Designing a nanobody against a polyketide cyclase

The target is a polyketide cyclase from Micromonosporaceae, with the sequence: MTTVDVTVLIDRPIEEVYGFVTDLRNEPKWWLGVSRAERLAGDGGVGTRYTLEAKLLGLSVPTDIEVTEADPPHRLTIVAGGKMPYVCRYAFQPGAKGTELSVTAEIESKFPWRYLGPVLTLVMRHHLRRLNRILAN

The starting nanobody, numbered sequentially rather than by an antibody scheme, is: QVQLVESGGGLVQAGGSLRLSCVVSGSVSSTFDMGWYRQAPGKQRELVAAITSEGRTSYVDSVKGRFTISKDNAKKTVYLQMNSLKPEDTADYFCNLVYRSGRIERVWGQGTQVTVSS

A model of the two together, with the target as the first chain:
């Protein structure tokens, strides 16, 4: 089990950041390697289900995702099953000039490398910085 | 290796109450997320209530105010208190373990039937 925990500042209001990030259909816009995202059921609240298709380390991985906690505009938890299960928790707080976004992901890895956590943390931070650039446009 | 066992279902009159229990057995860390799901005949399994490892609870709108999810970490047990039951609540109820330290699993119990008569 590998835990990734990253906090970034997004220069946009909390409702806008929450709405964009927690609508997983936007994932292809800011995650390099997510090629498809569909909402199968729900409206973004608890019980909402998505399917995502992503490449991870060269593998195309279809993943079913369910929202198990939603407290707009502050919190969302998603759970992914399948071959690479994970739990991802999003927390949003107002900051002085925008939104403080914290993402905590718990990821099963078959590869018990001591550097896996730091590498995944850098990957997460990279995508969150990309998100900030996208939303600033 | 991890097993979930539901209990507490049965037949109840509309307006009545039931308390479901889900016991987690096997090698599980002290930290896990749990949920109750239900499946009515001819329908897909749907989330009813969830509780995070930190104790935060969430409910679908159709049960909000009537159902309460809780857990006892020492007993490795999750409960669903179901009040003001309606015939529409008739379903098989399943508990689900979503997350644990060491390995992430989505583990299901065998289910317990709840039947609400009008």
């Amino acid at each position: 089990m590998t835990t990734v925990d990253v906090t970034v500042l997004i220069d946009r209001p909390i409702e806008e950041v929450y709405g964009f990030v927690t609508d997983l259909r936007n994932e292809p816009k800011w995650w390099l390697g997510v090629s498809r995202a569909e909402r199968l059921a729900g409206d973004g609240g608890v019980g909402t289900r998505y399917t995502l298709e992503a490449k991870l380390l060269g593998l195309s991985v279809p993943t079913d995702i369910e929202v198990t906690e939603a407290d707009p505009p502050h919190r969302l938890t998603i759970v992914a099953g399948g071959k690479m299960p994970y739990v991802c928790r999003y927390a949003f707080q107002p900051g002085a000039k925008g939104t403080e976004l914290s993402v905590t992901a718990e990821i099963e890895s078959k590869f018990p490398w001591r550097y896996l956590g730091p590498v995944l943390t850098l990957v997460m931070r990279h995508h969150l910085r990309r998100l900030n650039r996208i939303l600033a446009n | 290796q991890v097993q979930l066992v539901e209990s507490g279902g049965g037949l109840v009159q509309a307006g009545g109450s039931l308390r479901l229990s889900c016991v987690v057995s096997g090698s599980v860390s002290s930290t896990f997320d749990m949920g109750w799901y239900r499946q009515a005949p001819g329908k897909q399994r749907e989330l009813v209530a969830a509780i995070t490892s930190e104790g935060r609870t969430s409910y679908v709108d159709s049960v909000k105010g009537r159902f309460t999810i809780s857990k006892d970490n020492a007993k490795k047990t999750v409960y669903l208190q179901m009040n003001s039951l309606k015939p529409e609540d008739t379903a098989d109820y399943f508990c689900n373990l979503v997350y644990r330290s060491g390995r992430i699993e989505r583990v299901w119990g065998q289910g317990t039937q709840v039947t609400v008569s009008s």

Every structure and every change in binding described here is a computational prediction, and none has been observed in an experiment.

Candidate 1. For the T52W+V98L variant, predicted affinity for the target falls relative to the starting design. In that design, binder T52 in CDR2 only grazes the target's E69 and R89, while binder V98 in CDR3 rests against target V79. Both mutations add bulk, and the variant cannot be placed on the target with confidence. Crowding is a reasonable inference, though we cannot say at which position. The starting design remains the current lead.

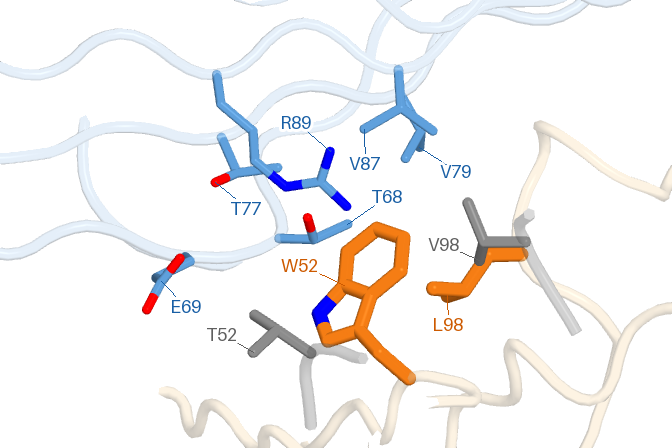
T52W+V98L near target E69, V79 and R89, with old side chains in gray, new ones in orange and target residues in blue. In every panel, a dashed line is a polar contact in that particular model; a bond that most other predictions lack is treated as absent in the text.

Candidate 2. For the R56K variant, modelled binding to the target deteriorates sharply. R56, in the binder's CDR2, forms a salt bridge with target E69 and lies against both E69 and R75, despite the nearby positive charges of target R75 and R89. With lysine, no reliable binding pose emerges. Since the charge is unchanged, the likely lesson concerns shape: arginine's flat guanidinium group reaches farther, offers more hydrogen bonds and can stack against another arginine. R56 stays.

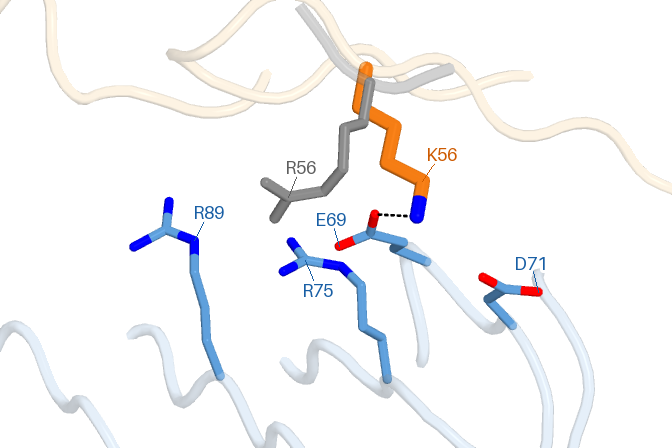
R56K beside target E69, D71, R75 and R89.

Candidate 3. Consider S58R+Y59H. Relative to the current lead, the predicted affinity of this binder is greatly lowered. Both CDR2 positions sit near target V46, which S58 presses against and Y59 merely brushes. The variant has no dependable pose to inspect. A long, charged arginine may fit poorly where a small serine meets a hydrophobic valine, but the histidine could also contribute. Neither mutation is kept.

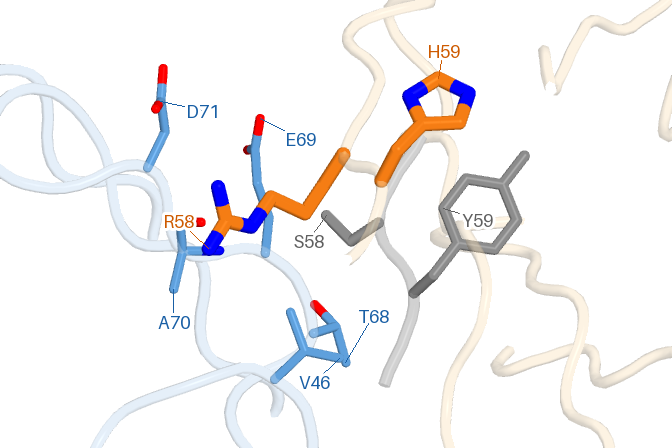
S58R+Y59H near target V46, T68, E69 and A70.

Candidate 4. With R100F in place, the binder is predicted to bind the target worse than the current lead. R100, in the binder's CDR3, makes only glancing contact with target M1, yet replacing it with phenylalanine leaves the docking uncertain. Losing so slight a contact hardly explains the result. Perhaps a rigid aromatic ring is awkward in this part of the loop. The lead is unchanged.

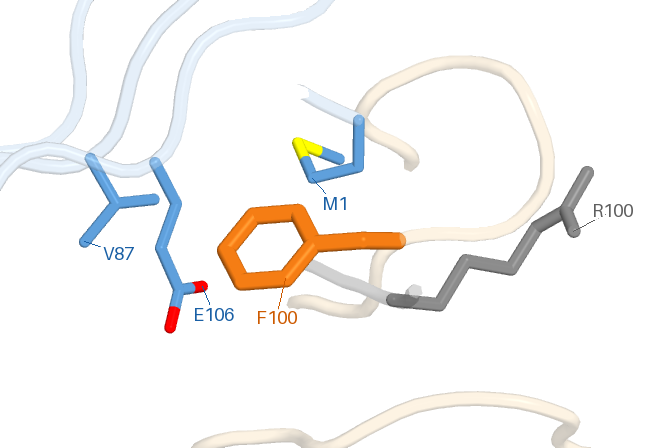
R100F near target M1, V87 and E106.

Candidate 5. The binder with D33Y+I104E is predicted to underperform the current lead by a wide margin. In the lead, D33 in CDR1 forms a salt bridge with target R89, and I104 in CDR3 nestles among target M1, P85, Y86 and E106. Tyrosine removes the charge that pairs with R89, while glutamate puts a negative charge on a largely nonpolar patch with an acidic neighbour. Either could account for the absence of a trustworthy pose, and both are discarded.

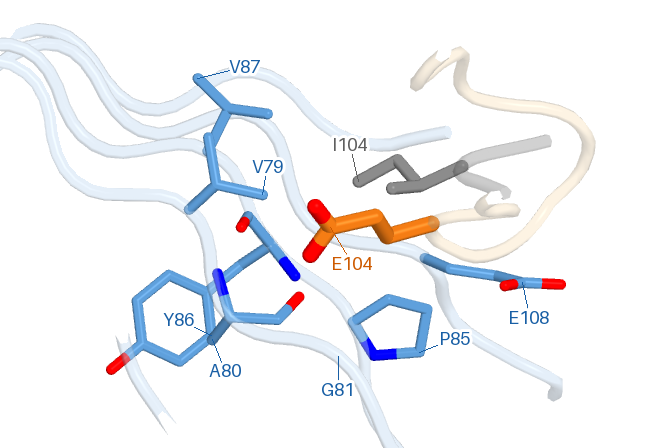
I104E near target P85, Y86, V87 and E108, with the variant laid onto the earlier design's pose.

Candidate 6. The binder with D33E+R103Y is expected to bind the target much less avidly than the current lead. Two salt bridges are involved, binder D33 with target R89 and binder R103, in CDR3, with target E108. Glutamate keeps the charge at position 33 but carries it one carbon farther out, and tyrosine gives up the charge at 103 entirely. No convincing complex is found, so we cannot tell whether the first bridge survives or which mutation costs more. The lead stands.

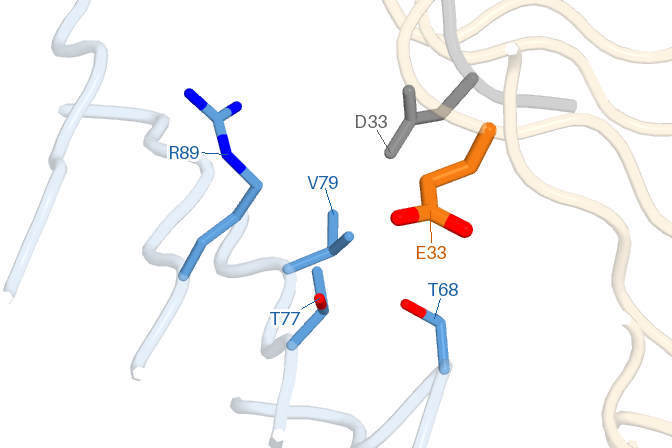
D33E near target T68, T77, V79 and R89.

Candidate 7. For the R100I variant, predicted affinity for the target rises relative to the current lead. The arginine's faint contact with target M1 disappears, and the isoleucine makes no lasting contact of its own. Elsewhere, binder T52 settles against target E69 while binder A50 leaves target T68. These shifts do not clearly explain the gain. Given the result with phenylalanine, the loop may prefer a compact, branched aliphatic residue rather than just any hydrophobic one. This variant becomes the current lead.

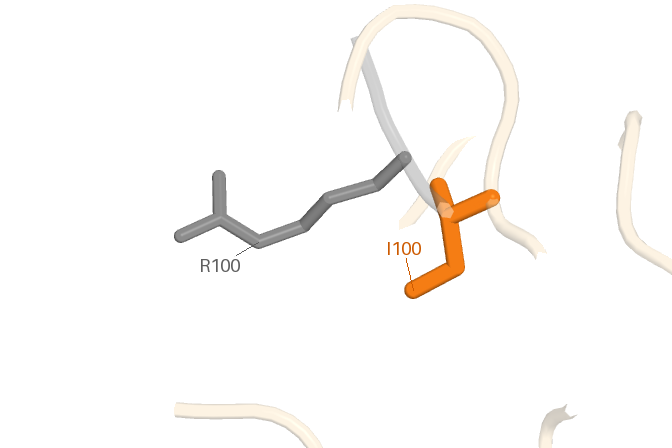
R100I, with no target residue close enough to be drawn.

Candidate 8. For the S53R+E105Y variant, modelled binding to the target improves. Neither original residue holds a steady contact. The new R53, in CDR2, reaches target E106 to form a salt bridge, although it also approaches the like charge of target R89. Y105, in CDR3, stays off the target. Binder A50 regains target T68, and binder T52 releases target E69. The new bridge is an attractive explanation, but removing an acid from CDR3 could matter too. Both mutations are carried forward.

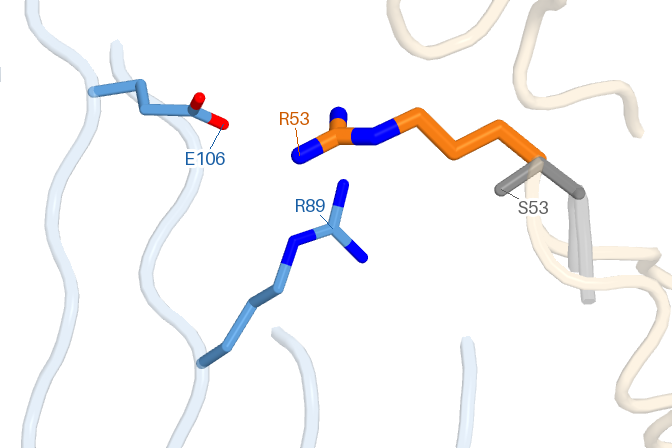
S53R with target R89 and E106.

Candidate 9. Consider T31N+M34A. Relative to the current lead, the predicted affinity of this binder is greatly raised. Neither CDR1 position holds on to the target before or after mutation, but the interface rearranges. Binder T52 returns to target E69, binder S58 gains a hydrogen bond to the backbone of target A70, and binder I100 now leans on target M1. Meanwhile the binder's A50, V98 and Y99 lose their packing against the target's T68, V79 and E106, respectively. Position 34 usually points into a nanobody's core, so the effect is plausibly indirect, through the way the loops sit. The pair shares the credit and enters the lead.

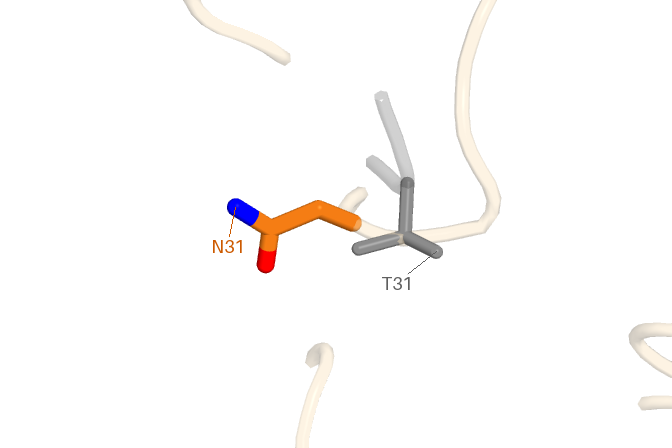
T31N, which has no target residue near enough to show.

Candidate 10. With S58K+V98M in place, the binder is predicted to bind the target far worse. In the current lead, binder S58 both touches target V46 and hydrogen-bonds to the backbone of target A70, whereas binder V98 only skims target V87. The variant yields no reliable pose. This is the second setback involving a long, basic residue at 58, and the second involving a larger residue at 98. The site at 58 looks suited to a small hydroxyl group, but neither position has been changed alone. Both mutations are dropped.

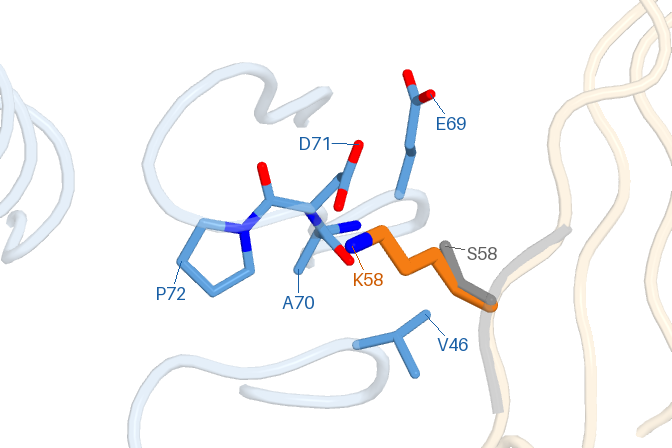
S58K near target V46, E69 and A70, with the variant superimposed on the earlier design's pose.

Candidate 11. The binder with G102D+R103E+I104V is predicted to fall far short of the current lead. In the lead's CDR3, G102 grazes target M1, and R103 lies along target E108 and forms a salt bridge with it. I104 fits against target M1, P85, Y86 and V87 while its backbone hydrogen-bonds to E108. After mutation, none of the three positions keeps a steady contact. The binder's T52 contact and S58 hydrogen bond go too, and new packing by its A50, V98 and I100 does not compensate. Reversing the charge opposite E108 and shortening the isoleucine plausibly release this stretch of the loop. The lead is retained.

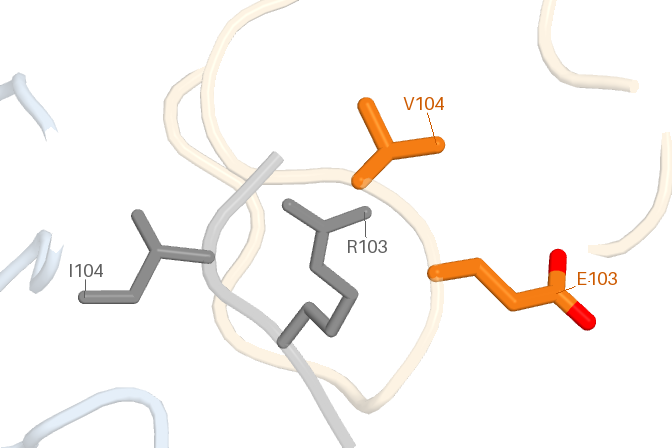
I104V and R103E, with the old binder laid onto the new pose and no target residue close enough to be drawn.

Candidate 12. The binder with V28I+R53Y+E54D is expected to bind the target more avidly than the current lead. By this stage binder R53 no longer shows its bridge to target E106, and is left near the positive charge of target R89. Tyrosine removes that repulsion and lies against R89, a pairing that suits an aromatic ring. Positions 28 in CDR1 and 54 in CDR2 make no steady contact in either form. Binder L47, in the framework, adds a contact with target T68, and binder R56 gains packing against target E69. Y53 offers the clearest rationale, although it is not tested alone. All three mutations join the lead.

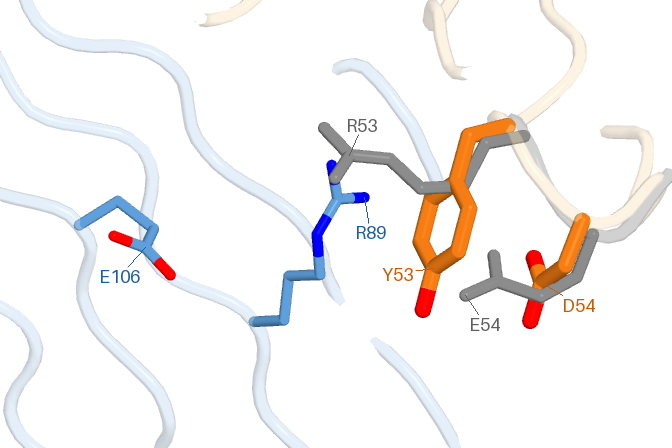
R53Y and E54D near target R89 and E106.

Candidate 13. For the G102D variant, predicted affinity for the target stays about level with that of the current lead. Aspartate brushes target M1 just as glycine does, and binder I100 picks up a contact with target V87 to no evident benefit. Position 102 seems peripheral enough to tolerate an acid. This suggests that the loss in candidate 11 comes mainly from R103E, I104V or both, although the background differs somewhat. The lead keeps G102.

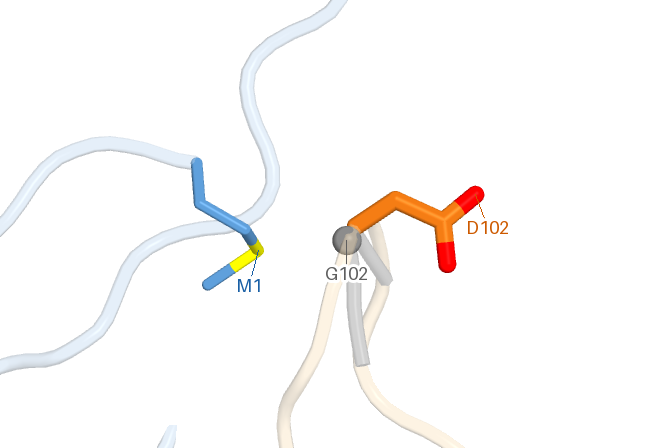
G102D beside target M1.

Candidate 14. For the D33Y+A50V+Y53Q variant, modelled binding to the target deteriorates severely. Binder Y33 finds target T68 and V79 but gives up the salt bridge to target R89, and binder Q53 loses the tyrosine's contact with that same arginine. At CDR2 position 50, alanine's light touch on target V46 and T68 becomes valine's light touch on T68 alone. Binder F32 gains target V87, while the binder's L47, T52 and R56 lose packing against the target's T68, E69 and R75, respectively. The new nonpolar contacts apparently cannot make up for stripping R89 of both partners. None of these mutations is kept.

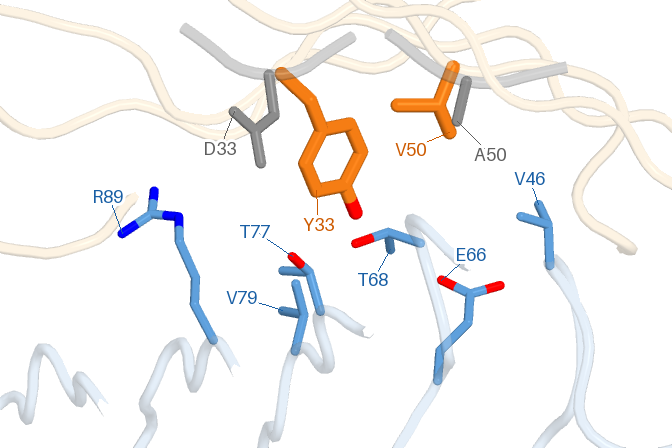
D33Y and A50V near target V46, T68, V79 and R89.

Candidate 15. Consider Y53S+S58G+R106E. Relative to the current lead, predicted affinity is drastically lowered. Serine at binder position 53 lacks the ring that meets target R89. Glycine at 58 removes the side chain from a position that contacts target V46 and A70. Binder R106, in CDR3, forms a salt bridge with target E66, so glutamate there would set acid against acid. With three interactions disturbed and no credible pose, we cannot apportion the loss. The lead stays as it is.

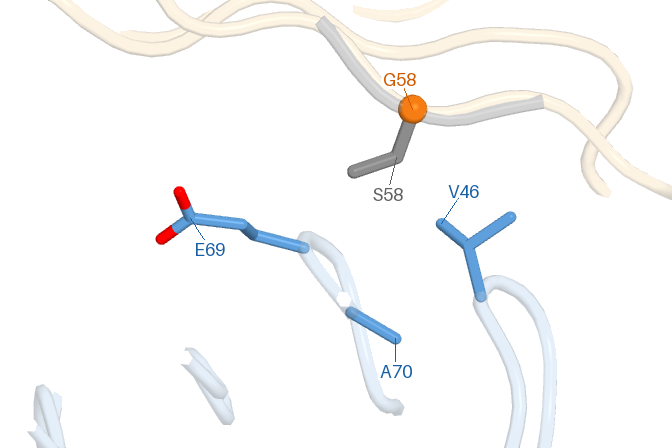
S58G near target V46, E69 and A70, with the variant placed on the earlier design's pose.

Candidate 16. With I100K in place, the binder is predicted to bind the target much worse. Binder I100 rests against target M1 and E106 in the current lead. Lysine keeps both contacts and even adds a salt bridge to E106. However, binder L47 loses target T68, and the hydrogen bonds from binder S58 to target A70 and from the binder's I104 backbone to target E108 both disappear. We may infer that isoleucine supports a loop shape that serves the wider interface better than lysine, arginine or phenylalanine does. A new salt bridge is no guarantee of a better design, and I100 stays.

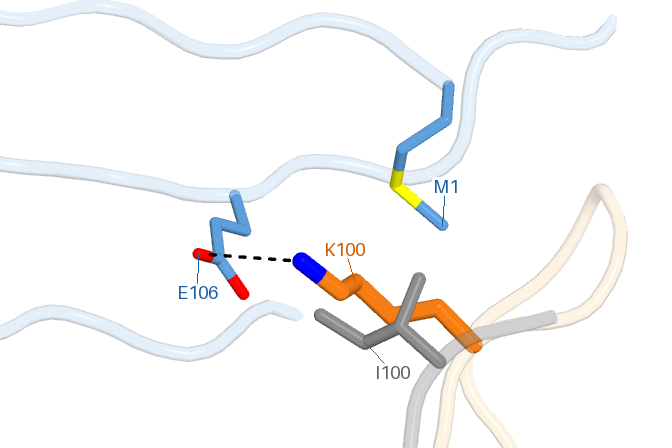
I100K with target M1 and E106.

The best design overall is candidate 12, which carries V28I+T31N+M34A+S53Y+E54D+R100I+E105Y relative to the start. It is predicted to bind far better than the starting nanobody, and its interface is modelled with confidence. Its sequence is: QVQLVESGGGLVQAGGSLRLSCVVSGSISSNFDAGWYRQAPGKQRELVAAITYDGRTSYVDSVKGRFTISKDNAKKTVYLQMNSLKPEDTADYFCNLVYISGRIYRVWGQGTQVTVSS

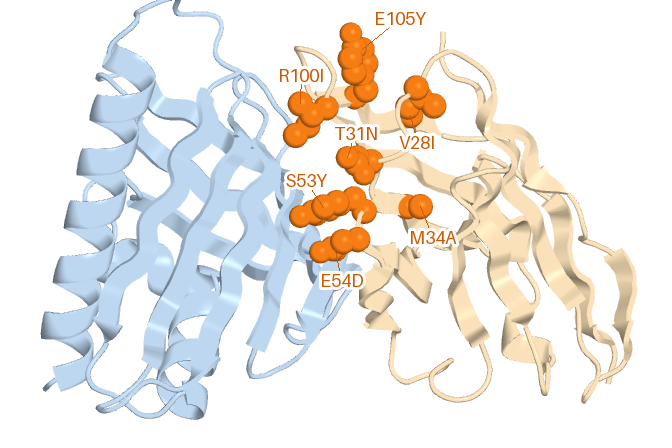
The final complex, with the target in pale blue, the binder in pale orange and the side chains that differ from the start as orange spheres.

What does this target want from a binder? The predictions favor matching the charges on its exposed strands and the adjoining loop. Binder D33 and the aromatic Y53 together engage target R89, and binder arginines at 56, 103 and 106 pair with target E69, E108 and E66. In the framework, binder Y37 and Q44 hydrogen-bond to target E66 and R49, and L47 covers target V46, G47 and T68, though these positions are never varied.

The predictions also favor a small hydroxyl side chain at binder position 58, beside target V46 and A70, and isoleucines at 100 and 104, on the patch around target M1. N31 and A34 are worth keeping as a pair even though they lie off the interface.

The firmest things to avoid, each shown by a single mutation, are lysine at binder position 56 and a basic residue or phenylalanine at 100. Combined mutations also argue, less decisively, against replacing D33, S58 or Y53, enlarging 52 or 98, removing the positive charge at 103 or 106, and shortening or charging 104.